# Designing a minibinder against a histidine kinase

A tyrosine on one of the target's strands meets the starting binder where its first helix runs into a loop, offering both a ring to rest against and a partner for hydrogen bonding. The target is a histidine kinase from Pseudomonadota, and the binder is a 67-residue, three-helix miniprotein. Every structure and outcome described here is computed, not measured.

Target sequence: MIFVTDATGQCVYVSSEWTSLTGQPVNEALAWGWLDRVHPEDRQTVSETICAAVKTAAEFCVRYRLLRADDSPRWIGAGGVPSFGMEEGCFIGYLGSITELAEGATDTIAAYGNVGRFVPPEPHPSTMPGDHLDLIADHLILAHSMIEGDGARAALPHVKLALLEIGIALAARTREAVRPLN

Starting binder: NERRERNRRIISLFVEFLEENDDFDRSPSEVYADLAEFVRAKGGSRSDLLEAFFLWLQLRRYLRRRQ

Here is the predicted structure of the unmutated complex.
């Protein structure tokens, strides 16, 4: 199931499956209401992880127990990526998902969270973007293609300029980008 | 301020769309067409459309990463 937050980290959307799993109506889950269905022992870890992530607009992931409609606990993994506006680059909020964890795969005694970039062991360069700017470039390329098809062609020079600036930033971030630093 | 209000408006528009259109297996072209009509009906600009579609694409890419 998916969720969306605003720039303060407050929930503004969650999938209808939330109600099916927890018994809580979606409208009651908004803002911080969904914490009512988080196991009491896990609430502080979850809220602290999200608040820490919001401060730096950083990706996060958490593992914690949700209370099902019958109050039985279920281990879930949740994660969110920060979203930034295309025109201003300002932090808009989080886009994320919640996945139930397999029974017996959760020998975790307590909830935990991580903030910051996930670095998988030995990522395959052809299959995974290693930088958020790569993801942004992919989105802009797709947007450019759609603008060509839908007739908003006056925007195309601006999208191209944005892609050029992202390309420059990517070059500066690569291991081959050398700067004289102290 | 105006930037915060604009960002809230974009998120609100995107969330309203998701309430009826949260199938991320749909083709981006089909979603774009529905989103364009939705944004037009709400009196939104072309910029609002691109921002909302950008959010949808980001969420779709994230969901695929987590598979």
């Amino acid at each position: 199931m998916i969720f969306v937050t605003d720039a303060t980290g407050q929930c503004v959307y969650v999938s209808s499956e939330w109600t099916s799993l927890t018994g809580q109506p979606v409208n009651e889950a908004l803002a911080w209401g969904w914490l009512d269905r988080v196991h009491p022992e896990d609430r502080q870890t979850v809220s602290e992880t999200i608040c820490a992530a919001v401060k730096t607009a950083a990706e996060f992931c958490v593992r914690y127990r949700l209370l099902r409609a019958d109050d039985s606990p279920r281990w879930i993994g949740a994660g969110g990526v920060p979203s930034f506006g295309m025109e201003e680059g300002c932090f808009i909020g989080y886009l994320g998902s919640i996945t139930e964890l397999a029974e017996g795969a959760t020998d975790t005694i307590a909830a935990y969270g991580n903030v910051g970039r996930f670095v998988p062991p030995e990522p395959h360069p052809s299959t995974m973007p290693g930088d958020h700017l790569d993801l942004i470039a992919d989105h802009l390329i797709l947007a450019h293609s759609m603008i060509e098809g839908d007739g908003a062609r006056a925007a195309l020079p601006h999208v191209k300029l944005a892609l050029l600036e992202i390309g420059i930033a990517l070059a500066a971030r690569t291991r081959e980008a050398v700067r004289p630093l102290n | 301020n105006e930037r915060r209000e604009r960002n809230r408006r974009i998120i609100s528009l995107f969330v309203e769309f998701l309430e009826e259109n949260d199938d991320f297996d749909r083709s981006p072209s089909e979603v774009y067409a529905d989103l364009a009509e939705f944004v037009r009906a709400k009196g939104g600009s072309r910029s609002d459309l691109l921002e909302a579609f950008f959010l949808w694409l980001q969420l779709r890419r994230y969901l695929r990463r987590r598979q």

Each trial mutates the current lead, initially the starting binder, and is compared with it. Mutated residues always belong to the binder, and the residues they touch belong to the target.

## The third helix and its surroundings

Trial 1 puts serine in place of Leu55, which grazes Ser83 and Leu95, and asparagine in place of Leu63, which rests on Ile2. The variant comes out far behind in the prediction, with no reliable bound structure. Polar side chains probably suit this greasy surface poorly, though neither mutation can be blamed individually.

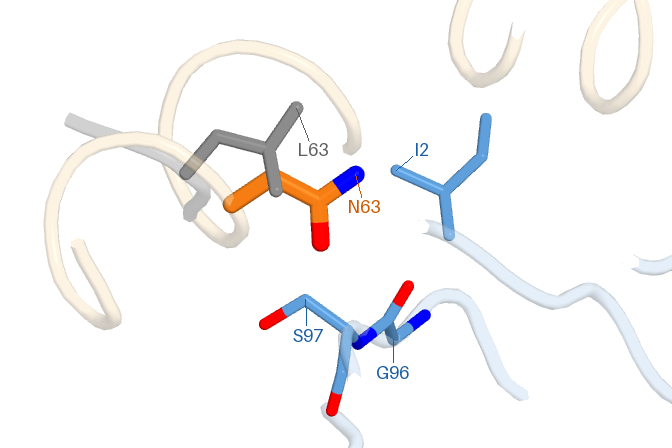
Asparagine in place of Leu63, overlaid on the earlier pose near Ile2, Gly96 and Ser97, with the old side chain gray, the new one orange and target residues blue. These views use one predicted model apiece and draw its polar contacts as dashes; a bond that most other predictions lack is treated as absent in the text.

Trial 2 tests threonine in place of Leu59, which lies against Ile2, Leu95 and Gly96. The predicted effect is strongly negative. Threonine only brushes Leu95, suggesting that it is too short and polar to cover this patch.

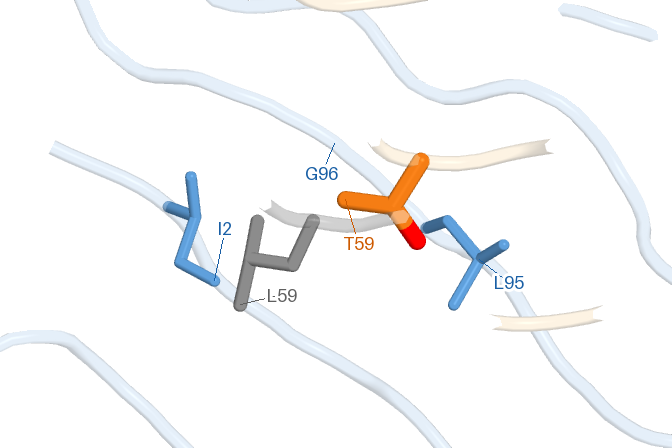
Threonine in place of Leu59, with the target's Ile2, Leu95 and Gly96.

Trial 3 combines phenylalanine in place of Tyr32, which has no persistent contact, with aspartate in place of Glu51, which bonds to the backbone of Met86 and Glu87 close to the latter's negative charge. The pair comes out behind in the prediction. Phe32 reaches Leu164, Gly167 and Ile168, and Asp51 forms a salt bridge with Lys160. These gains may not offset the hydrogen bonds lost to the target's Ser83 and Glu87.

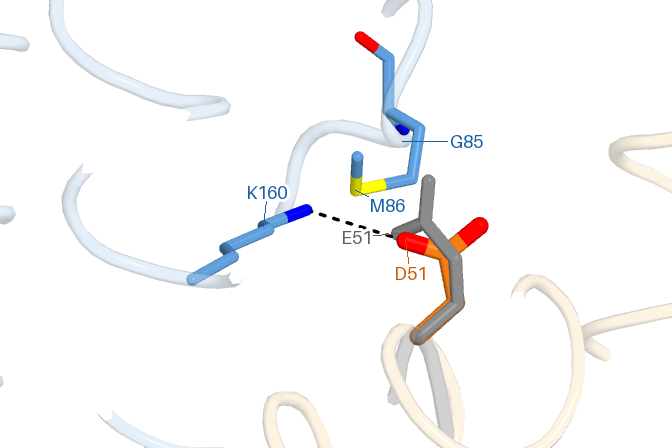
Aspartate in place of Glu51 near the target's Gly85, Met86 and Lys160, with the old binder overlaid on the new pose.

Trial 4 introduces phenylalanine in place of Leu55, the light contact with Ser83 and Leu95. In the prediction it falls far behind. The ring meets Ser83 and Ile92, but contacts with the target's Glu87 and Glu88 disappear, so its rigid bulk may shift the binder.

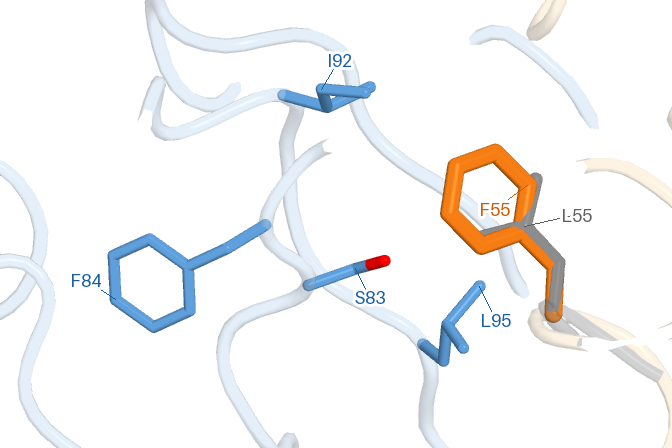
Phenylalanine in place of Leu55, overlaid on the old binder near the target's Ser83, Ile92 and Leu95.

## Strand contacts at both ends of the binder

Trial 5 places tryptophan in place of Asn7, which touches Ile92, and phenylalanine in place of Arg61, which touches Asp138. The predicted effect is negative. Trp7 adds Gly85, while Phe61 moves to Ile141. Losing a positive charge beside an aspartate could be the cost, but the mutations are not tested separately.

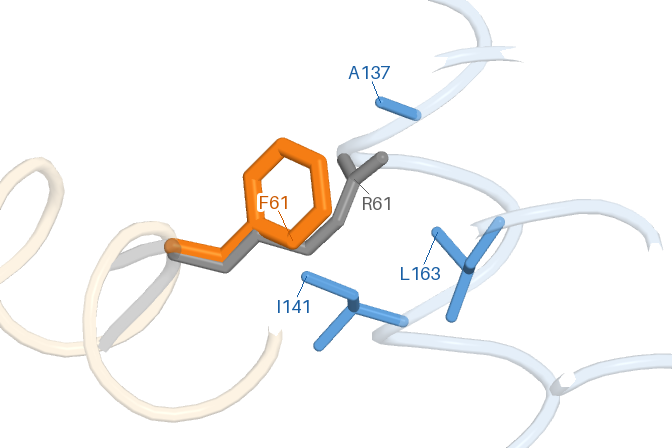
Phenylalanine in place of Arg61, overlaid on the old binder near the target's Ala137, Ile141 and Leu163.

Trial 6 has alanine in place of Leu18, which sits against Ile2 and Tyr13. It comes out far behind in the prediction, and the model finds no convincing placement. A methyl group probably cannot fill the space between these hydrophobic partners.

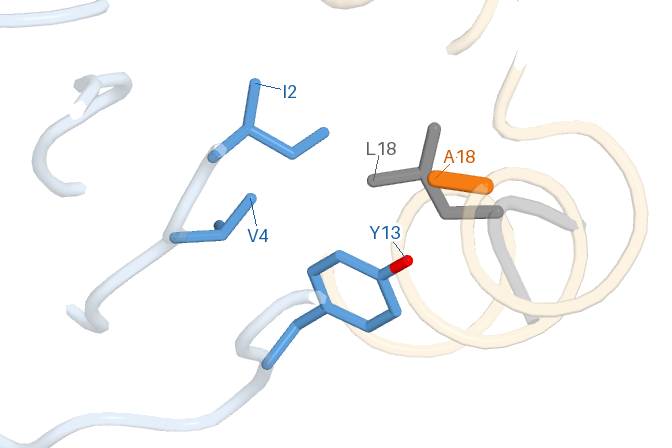
Alanine in place of Leu18, overlaid on the earlier pose near the target's Ile2, Val4 and Tyr13.

Trial 7 uses leucine in place of Tyr62 and isoleucine in place of Arg66. The tyrosine covers Gly79, Gly80, Val81 and Gly96 and bonds to the backbone there, while the arginine bonds to Gly77 and Ser97. The predicted effect is large and negative. Leu62 keeps only Gly96, Ile66 touches Thr99, and both positions lose their hydrogen bonds. Glycines leave a flat surface with accessible backbone, which likely suits tyrosine better.

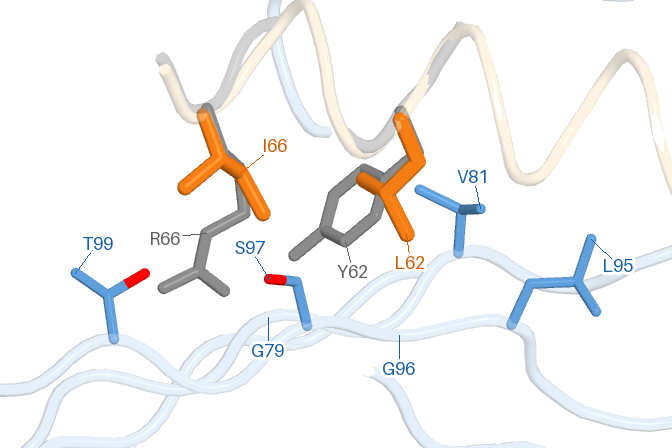
Leucine in place of Tyr62 and isoleucine in place of Arg66, overlaid on the old binder near the target's Gly79, Val81, Gly96 and Thr99.

Trial 8 tries phenylalanine in place of Leu63, a neighbor of Ile2. This variant lands far behind in the prediction. The ring still touches Ile2, but the salt bridge from binder Arg65 to target Glu59 is lost and other contacts rearrange. The position may need leucine's shape as well as its hydrophobicity.

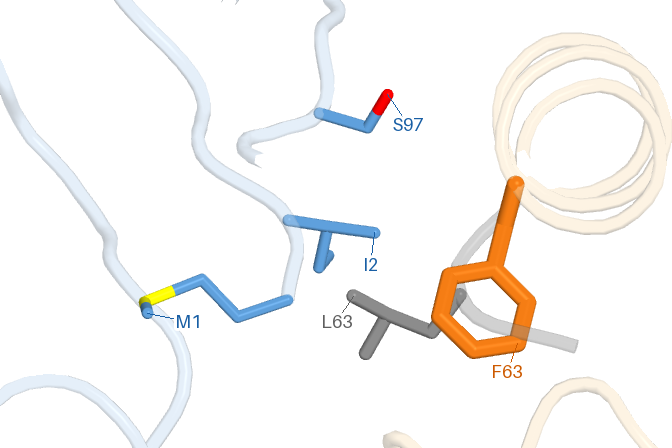
Phenylalanine in place of Leu63, with the target's Met1, Ile2 and Ser97.

## The target's helices and the adjoining surface

Trial 9 pairs tryptophan in place of Phe53, which makes no lasting contact, with threonine in place of Phe54, which touches Met86. The design comes out ahead in the prediction and becomes the current lead. Trp53 lies on Leu163 and Gly167 and bonds to the backbone of Leu163, something phenylalanine's ring cannot do. Thr54 meets His144 and Lys160, and binder Arg46 gains a salt bridge with target Glu165. Together the mutations seem to seat the binder against the target's helices.

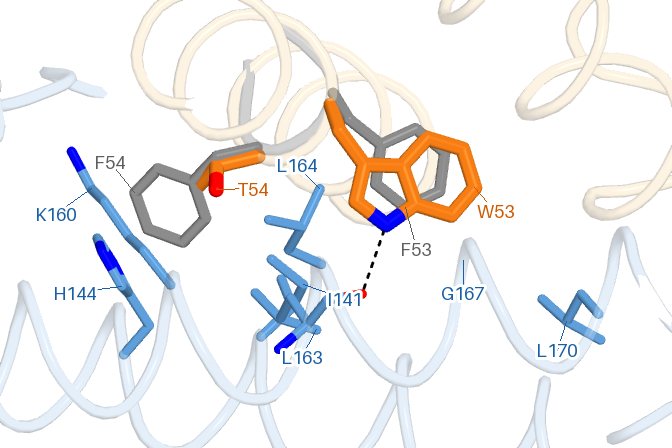
Tryptophan in place of Phe53 and threonine in place of Phe54, overlaid on the old binder near the target's His144, Lys160, Leu163 and Gly167.

Trial 10 brings methionine in place of Leu18 (on Ile2 and Tyr13), phenylalanine in place of Leu55 (on Leu95), leucine in place of Arg65 (paired with Glu59) and serine in place of Arg66 (bonded to Gly77 and Ser97). The predicted effect is strongly negative. Met18 loses Tyr13, Phe55 adds Ser83, Leu65 trades its salt bridge for Phe118, Pro120 and Pro121, and Ser66 scarcely reaches Thr99. Phe55 is a suspect, given trial 4, but the others may contribute.

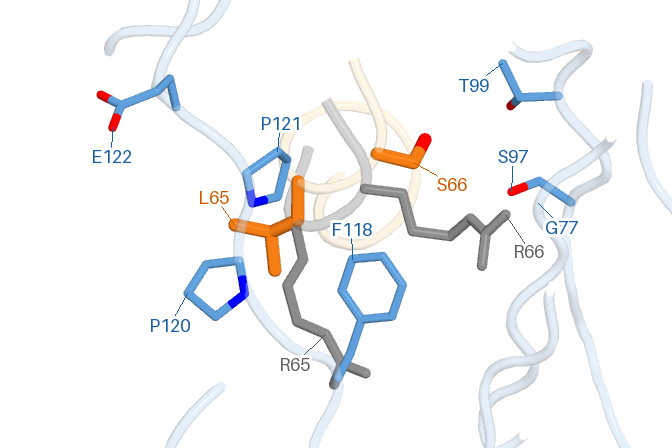
Leucine in place of Arg65 and serine in place of Arg66, with the target's Ser97, Thr99, Phe118 and Pro121.

Trial 11 has asparagine in place of Asp22 (bonded to Tyr13), alanine in place of Ser29 (on Leu170), serine in place of Ala36 (no stable contact) and isoleucine in place of Leu55 (on Leu95). The prediction puts it far behind. Asn22 drops the hydrogen bond, while the other contacts stay as they were. That loss may matter, but it hardly explains so large a fall.

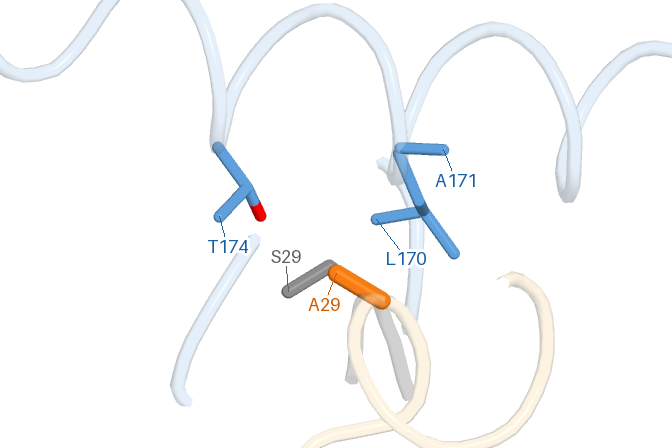
Alanine in place of Ser29, with the target's Leu170, Ala171 and Thr174.

Trial 12 combines tryptophan in place of Phe24 (on Ile2), glutamate in place of Thr54 (on His144 and Lys160), and methionine in place of both Val39 and Gly44, neither a regular contact. It comes out far behind in the prediction, without a dependable complex. Every replacement is larger, so crowding or a disturbed fold is plausible.

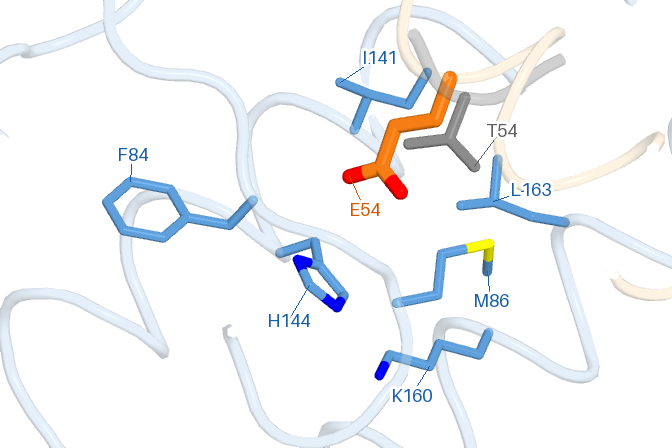
Glutamate in place of Thr54, with the target's Met86, His144, Lys160 and Leu163.

## Around the target's Ile92 and Leu164

Trial 13 tests leucine in place of Ile11, which touches Val12 and Ile92. The predicted effect is positive, and this becomes the current lead. Leucine keeps both partners and adds Val4 and Asp6, probably because branching farther from the backbone fits this surface better.

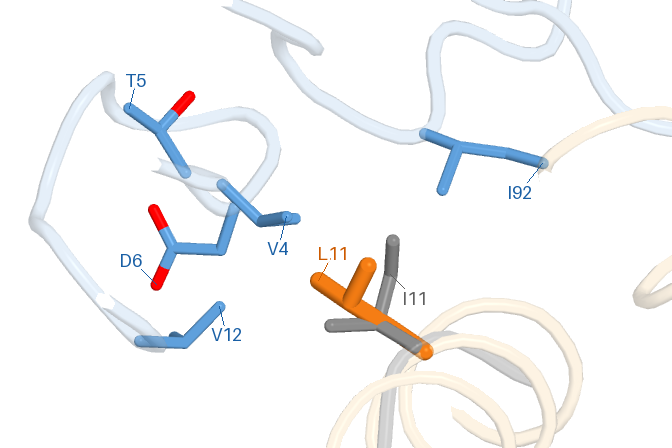
Leucine in place of Ile11, with the target's Val4, Asp6, Val12 and Ile92.

Trial 14 introduces alanine in place of Leu50 (on Met86, Lys160, Leu161 and Leu164), aspartate in place of Glu51 (engaging Gly85, Met86 and Lys160), methionine in place of Leu55 (on Leu95) and glutamine in place of Arg66 (bonded to Gly77 and Ser97). The combination comes out ahead in the prediction and is carried forward as the current lead. Ala50 retains Lys160 and Leu164, Asp51 preserves its contacts, Met55 adds Ile92, and Gln66 loses the hydrogen bonds. Flexible methionine may fit where phenylalanine did not, although credit belongs to the group. Asp51 also appeared in trial 3, so its value may depend on context.

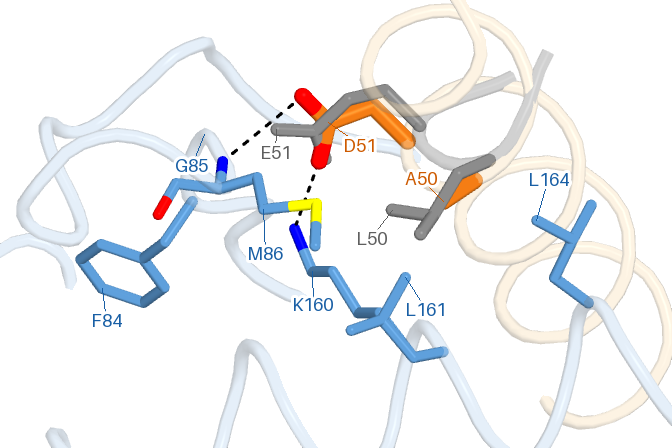
Alanine in place of Leu50 and aspartate in place of Glu51, with the target's Gly85, Met86, Lys160 and Leu164.

Trial 15 puts phenylalanine in place of Tyr32, now lying on Leu164, Gly167, Ile168 and Ala171, and alanine in place of Leu49, on Leu164. The predicted effect is about neutral, so the current lead stays. Phe32 loses Ala171 and Ala49 only skims Leu164, while binder Gln58 regains a hydrogen bond to target Ser83, perhaps compensating.

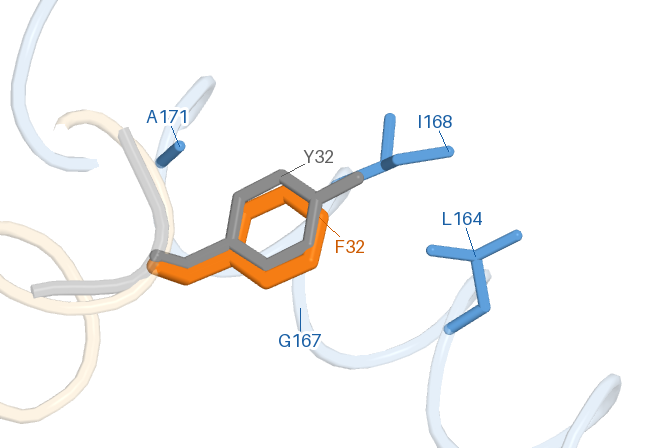
Phenylalanine in place of Tyr32, with the target's Leu164, Gly167, Ile168 and Ala171.

## What the target wants from a binder

The best design is that of trial 14, carrying Leu11, Ala50, Asp51, Trp53, Thr54, Met55 and Gln66. It comes out far ahead of the start in the prediction, with a confidently modelled interface.

Final binder: NERRERNRRILSLFVEFLEENDDFDRSPSEVYADLAEFVRAKGGSRSDLADAWTMWLQLRRYLRRQQ

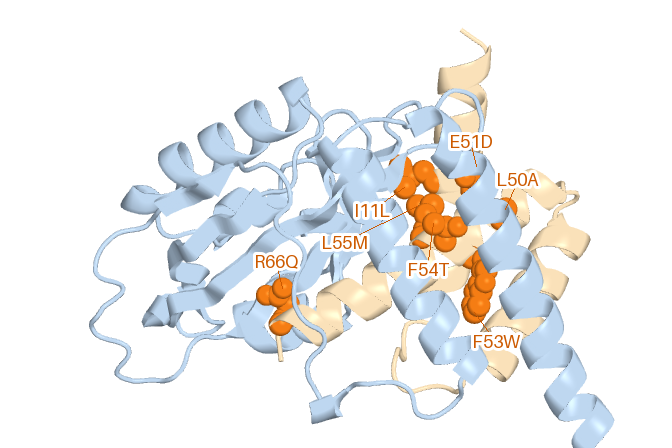
The final complex, with the target pale blue, the binder pale orange and side chains that differ from the start as orange spheres.

The predictions favor closely fitted hydrophobic side chains over the target's Ile2, Val12, Tyr13, Ile92 and Leu95, with leucine at binder positions 11, 18, 59 and 63. Less certainly, since these were changed only in combination, they favor flexible methionine at 55 and tyrosine at 62 over the glycine-rich strands.

Against the target's helices, the predictions favor binder Trp53 together with the small Thr54. Complementary charges accompany this packing in the model: binder Asp51 pairs with target Lys160, and binder Arg46, Arg60, Arg61 and Arg65 with target Glu165, Asp134, Asp138 and Glu59.

The changes to avoid, according to these predictions, are shrinking binder Leu18 or Leu59 and placing phenylalanine at 55 or 63. Extra contacts at a mutated position do not guarantee better predicted binding, because the rest of the interface can give way.